Side-chain edits to a helical minibinder against a restriction-modification specificity protein

The binder covered a surface of loops and short stretches of helix and strand, where small hydrophobic and polar residues lay among charged ones. This surface belonged to a type I restriction modification DNA specificity domain-containing protein from an uncultured Dialister species. All structures and binding outcomes described here were computed, not measured.

Target sequence: MFGNLPENFKHETVELGKIADMFSGGTPSSKHPEYYGDKYPFVTTPCLGKNYISETDAVNWLSELGVEKSSTHIIPAYSVMYGSRVGVGKSSINTCEMCTNQDILSFFNIDTEKYDLLFIKKVMDQYFDYIVIQKRGSTIKGVPSDIVKALKIPMVPIDEQKMFAAFTEQSDKSK

Starting binder, with 69 residues and two helices facing the target: SKKIKRKLIKILIIQANIAEKIIDYLIELKDDSDDDDDDEDEEIEKVIEAALKIFEKYEDMISKLRKSQ

A model of the two together, with the target as the first chain:
Amino acid sequence: MFGNLPENFKHETVELGKIADMFSGGTPSSKHPEYYGDKYPFVTTPCLGKNYISETDAVNWLSELGVEKSSTHIIPAYSVMYGSRVGVGKSSINTCEMCTNQDILSFFNIDTEKYDLLFIKKVMDQYFDYIVIQKRGSTIKGVPSDIVKALKIPMVPIDEQKMFAAFTEQSDKSK
Amino acid sequence: SKKIKRKLIKILIIQANIAEKIIDYLIELKDDSDDDDDDEDEEIEKVIEAALKIFEKYEDMISKLRKSQ
Repeated sequence: MFGNLPENFKHETVELGKIADMFSGGTPSSKHPEYYGDKYPFVTTPCLGKNYISETDAVNWLSELGVEKSSTHIIPAYSVMYGSRVGVGKSSINTCEMCTNQDILSFFNIDTEKYDLLFIKKVMDQYFDYIVIQKRGSTIKGVPSDIVKALKIPMVPIDEQKMFAAFTEQSDKSK
Repeated sequence: SKKIKRKLIKILIIQANIAEKIIDYLIELKDDSDDDDDDEDEEIEKVIEAALKIFEKYEDMISKLRKSQ
């Protein structure tokens, strides 16, 4: 549909970082039980993989204090989450507010009148082989956030985006 | 059943998170040991690599379980 991704696009493209804001996450210290509670679902890369995740996919929850006292962020619903270090390449769209650990990049504030979120997720999934060769680091090799922000998203009408996402979903199930 | 499968997936996620915490601790231990003993750093890296393989096994199990109907 879009030729051979990611370097062989036949369409005009935009970088992901130009159409979304981004936060990375953080993990509140486990030495402080009061940082964990019942306010915000807390997800890590093993929680990702399904197209959509909800609070039922979280195995832990943070308190307001845990968010305040750590580098995590409250990620708004309908963001695209992407694993960048341990578990690189896994992705999901959150259906509720969540916090994430430091290995997840969350892309939010995407204009859904212009861009279908499942399309963005599926396009990012197609970049897996490219992302793997971009991994950096000496002990744990992850992908720099600037590389993920620079991923090119085809600029096509939203109906074509939805068709691509549906086709790719059908193909992924057969594998 | 779907209820049991969801519980099993959560258990596997918890196990994967433990492996990741071990990895993070070992990285901190290696960074804090900024000392003269390169042999310690090499052994720590071997344990980190083993923990990564365990993490990847849990990820694979989660993926397979999600795909099973």

Each variant was made from the incumbent, the best design up to that point, and compared with it.

Editing glutamate 20 to aspartate, lysine 30 to proline and leucine 52 to tyrosine likely disfavored complex formation strongly. Glu20, in the binder's first helix, had hydrogen-bonded to target Asn101 and rested against Val86. The variant could not be placed reliably. Aspartate may have fallen short, although proline could also have disrupted the helix.

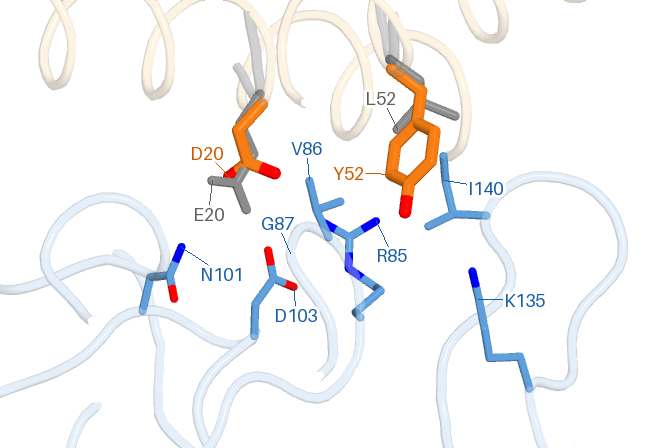
Glutamate 20 to aspartate and leucine 52 to tyrosine near target Val86, Asn101 and Ile140, with old side chains gray, new ones orange and target residues blue. Throughout, dashed lines are the polar contacts of just the one model drawn; a bond that most other predictions lack is treated as absent in the text.

In simulations, the variant with arginine 6 to threonine and phenylalanine 55 to isoleucine bound far less favorably than the incumbent. Binder Arg6 had only grazed the target, whereas Phe55, in the second helix, had covered target Pro46, Val86 and Gly87. No dependable complex emerged, perhaps because isoleucine could not replace the broad ring.

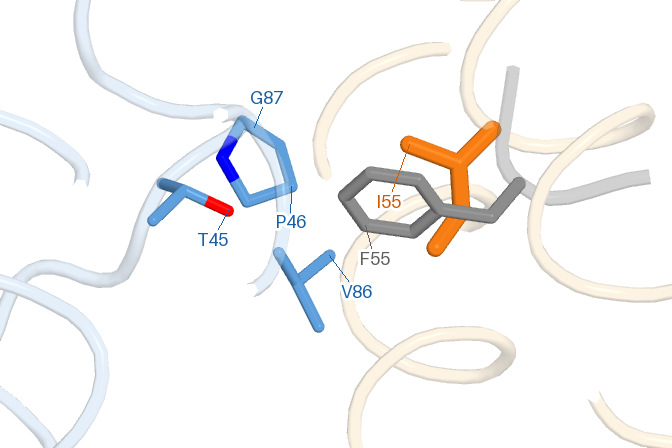
Phenylalanine 55 to isoleucine beside target Pro46, Val86 and Gly87.

According to the prediction, alanine 16 to isoleucine, asparagine 17 to phenylalanine and glutamate 20 to glutamine made the binder worse at holding the target. Binder Ala16 had lain against target Pro46, and Asn17 had hydrogen-bonded to target Thr44. The new binding mode was uncertain, but phenylalanine could not have supplied that side-chain bond.

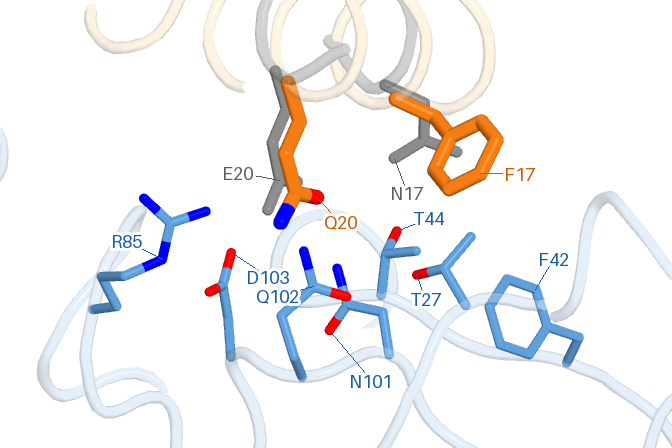
Glutamate 20 to glutamine and asparagine 17 to phenylalanine near target Thr44 and Asn101.

Per the model, lysine 10 to histidine with alanine 16 to tyrosine probably impaired recognition severely. Binder Lys10 had hydrogen-bonded to the backbone of target Thr56 and touched Val59. The variant's position was unresolved; histidine may have lacked the reach, or tyrosine may have crowded target Pro46.

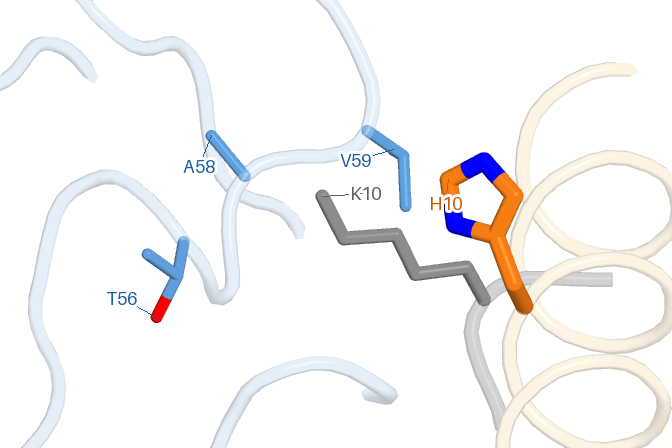
Lysine 10 to histidine beside target Thr56, Ala58 and Val59.

The expected effect on affinity of glutamate 20 to aspartate, isoleucine 23 to lysine and glutamate 59 to arginine was highly detrimental. Binder Ile23 had leaned on target Ile140, and Glu59 had formed a salt bridge with target Lys90. No trustworthy arrangement was found. Besides shortening residue 20, the edits put positive charges where a hydrophobic contact and an acid had been.

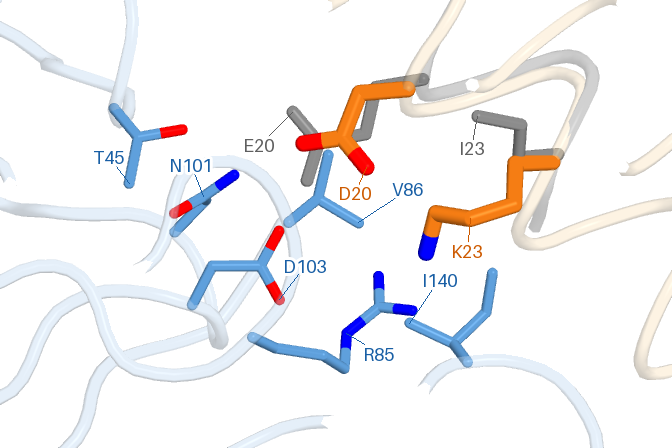
Glutamate 20 to aspartate and isoleucine 23 to lysine near target Val86, Asn101 and Ile140.

Together, lysine 10 to leucine, lysine 30 to histidine and phenylalanine 55 to tryptophan likely disfavored complex formation strongly. Binder Lys30 had made no lasting contact, which directed suspicion to the other edits. Leucine could not donate the bond to target Thr56, and tryptophan may have been too bulky, but the model settled on no clear complex.

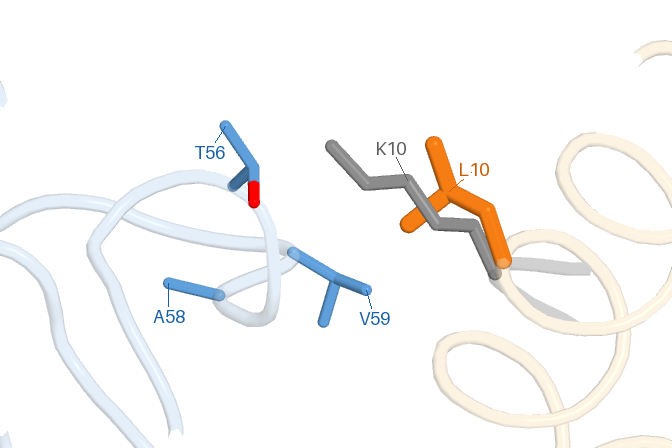
Lysine 10 to leucine beside target Thr56, Ala58 and Val59.

In simulations, the variant with isoleucine 27 to phenylalanine and phenylalanine 55 to tyrosine bound far more favorably and became the incumbent. Binder Tyr55 still covered target Pro46, Val86 and Gly87, and added a hydrogen bond to Thr45. Residue 27 moved from target Ile140 to Arg85, a residue well suited to lying against a ring, while binder Ile13 lost touch with target Val59. Either edit could have contributed to the gain.

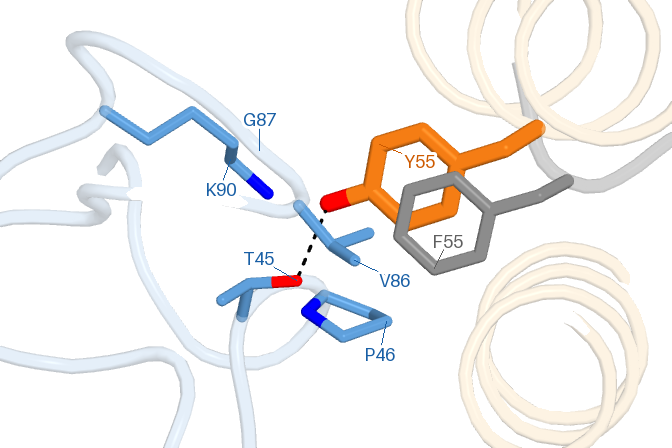
Phenylalanine 55 to tyrosine beside target Thr45, Pro46, Val86 and Gly87.

According to the prediction, alanine 16 to valine, tyrosine 55 to leucine and glutamate 56 to tyrosine made the binder much worse at holding the target. Binder Glu56 had had no regular partner. The variant lacked a reliable placement; leucine gave up both ring and hydroxyl, and valine added bulk beside target Pro46.

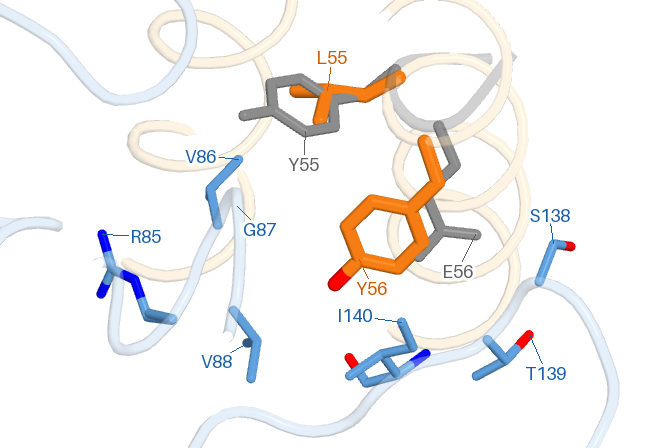
Tyrosine 55 to leucine and glutamate 56 to tyrosine near target Val86, Gly87 and Thr139.

Per the model, glutamate 49 to aspartate, tyrosine 55 to isoleucine and arginine 66 to leucine probably impaired recognition severely. Binder Glu49 had touched target Thr139, and Arg66 had lain along target Lys50. As with the earlier isoleucine at 55, no credible complex formed, again suggesting that this side chain fitted poorly.

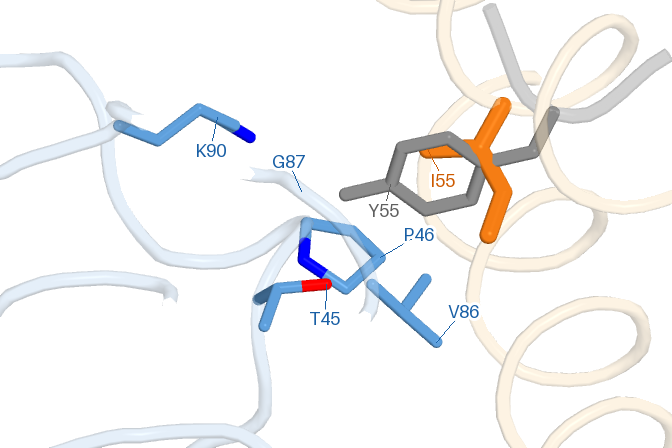
Tyrosine 55 to isoleucine beside target Thr45, Pro46 and Val86.

The expected effect on affinity of tyrosine 55 to lysine with lysine 67 to methionine was detrimental. Binder Lys55 kept the bond to target Thr45 and contact with Pro46 and Val86, but left Gly87. Residue 67 was marginal in both forms, and binder Leu52 settled against target Val86. A hydrogen bond apparently did not make up for the missing ring.

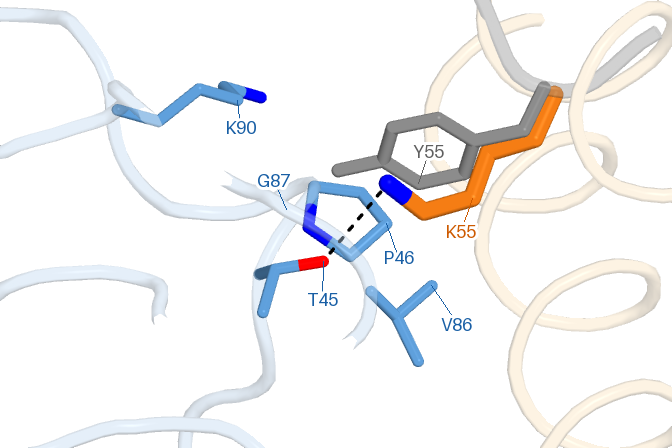
Tyrosine 55 to lysine beside target Thr45, Pro46, Val86 and Gly87.

Editing asparagine 17 to tryptophan, aspartate 24 to tyrosine and arginine 66 to lysine likely disfavored complex formation strongly. Large aromatics replaced the binder's hydrogen-bonding partner for target Thr44 and its salt-bridge partner for target Arg85. Crowding was plausible, although the resulting structure was too uncertain to show it.

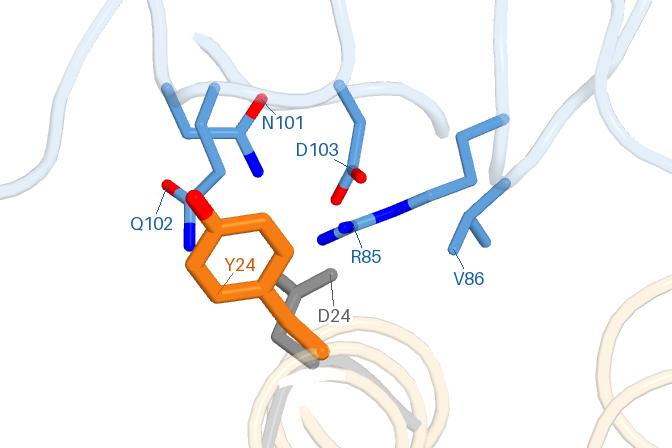
Aspartate 24 to tyrosine beside target Arg85, Gln102 and Asp103.

In simulations, the variant with asparagine 17 to histidine and glutamate 56 to glutamine bound about as favorably as the incumbent, which was retained. Binder His17 preserved the bond to target Thr44 and touched Thr44 and Val59 instead of Pro46. Residue 56 remained without a partner. Position 17 thus seemed to accept another polar side chain.

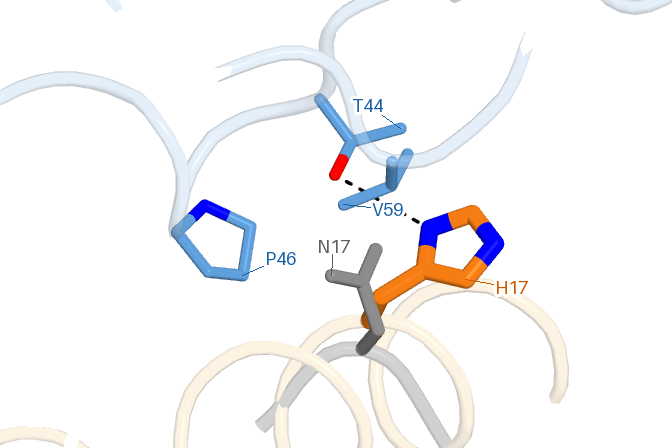
Asparagine 17 to histidine beside target Thr44, Pro46 and Val59.

According to the prediction, tyrosine 55 to methionine with lysine 67 to tyrosine made the binder worse at holding the target. Binder Met55 reached target Pro46 and Val86 but lost Gly87 and the Thr45 bond. New contacts, from binder Tyr67 to target Lys173 and binder Leu52 to target Ile140, evidently did not compensate.

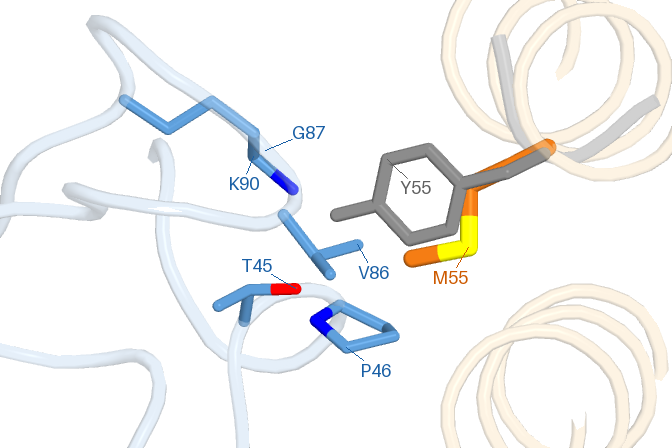
Tyrosine 55 to methionine beside target Thr45, Pro46, Val86 and Gly87.

Per the model, glutamate 20 to asparagine with phenylalanine 27 to tyrosine probably impaired recognition severely. In the incumbent, binder Glu20 hydrogen-bonded to target Asn101 and to both the backbone and side chain of Thr45. The variant had no well-defined position. Shorter, neutral asparagine probably could not sustain that network, though the added hydroxyl near target Arg85 could also have mattered.

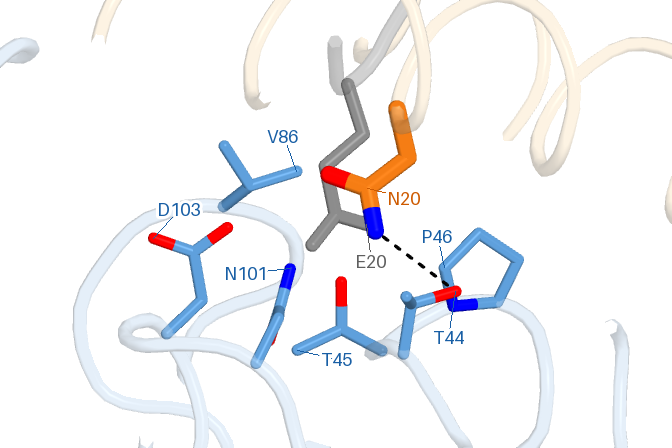
Glutamate 20 to asparagine beside target Thr45, Val86 and Asn101.

The expected effect on affinity of asparagine 17 to threonine, tyrosine 25 to aspartate and aspartate 38 to threonine was beneficial, and this variant became the incumbent. Binder Thr17 kept the bond to target Thr44 and nestled against it instead of Pro46. Binder Lys10 gained bonds to the backbone of target Thr56 and Ala58, and Ile13 gained contact with target Cys47. Compact threonine may have let the helix sit better, but indirect effects of residues 25 and 38, both without steady target contacts, could not be excluded.

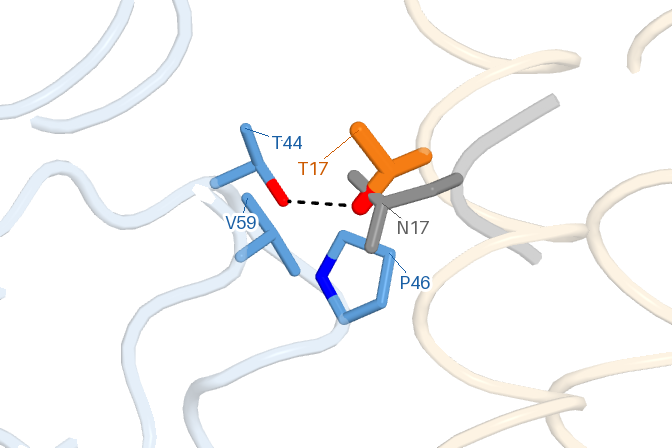
Asparagine 17 to threonine beside target Thr44, Pro46 and Val59.

Finally, aspartate 24 to asparagine, aspartate 41 to isoleucine and glutamate 59 to alanine likely left complex formation about unchanged, so the incumbent stayed. Binder Asn24 traded a salt bridge with target Arg85, and a like charge near Asp103, for hydrogen bonds to both. Ala59 gave up the bridge to target Lys90, and residue 41 stayed clear of the interface. Binder Lys10 lost its bond to target Thr56, while Arg66 gained one to the backbone of target Cys47. Gains and losses may have balanced.

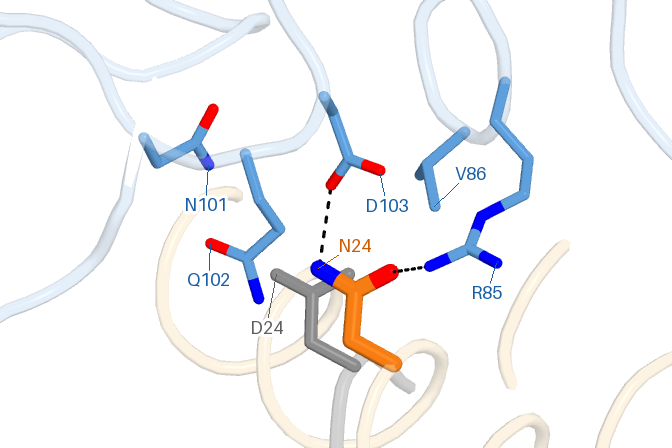
Aspartate 24 to asparagine beside target Arg85 and Asp103.

The best design carried Thr17, Asp25, Phe27, Thr38 and Tyr55. It had a confidently modelled interface and was predicted to bind far better than the start.

Final binder: SKKIKRKLIKILIIQATIAEKIIDDLFELKDDSDDDDTDEDEEIEKVIEAALKIYEKYEDMISKLRKSQ

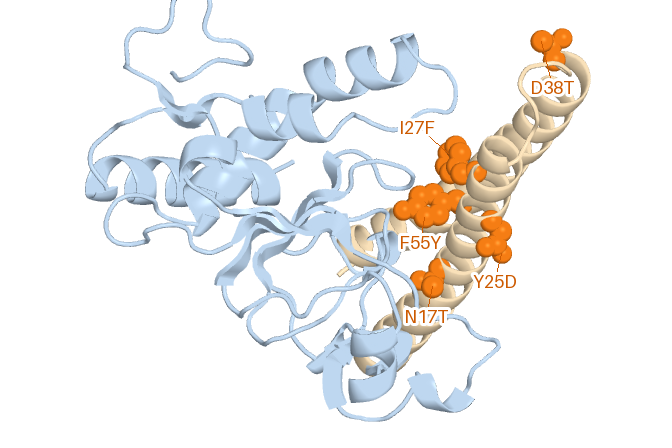
The final complex, with the target pale blue, the binder pale orange and side chains differing from the start as orange spheres.

Overall, the predictions favored tyrosine at binder position 55, spanning target Pro46, Val86 and Gly87 and bonding to Thr45, with phenylalanine at 27 against target Arg85. Along the first helix they favored a long donor at 10 for the target backbone, alanine at 16 against target Pro46, a modest polar residue at 17 for target Thr44, and glutamate at 20 for target Thr45 and Asn101. Binder Ile13 and Ile23 supplied hydrophobic contact, while the salt bridges at 24 and 59 appeared replaceable. Judging from combined edits, the changes to avoid were enlarging 16, placing large hydrophobic rings at 17, shortening or neutralizing 20, reversing the charge at 59, and putting tryptophan or a nonaromatic side chain at 55.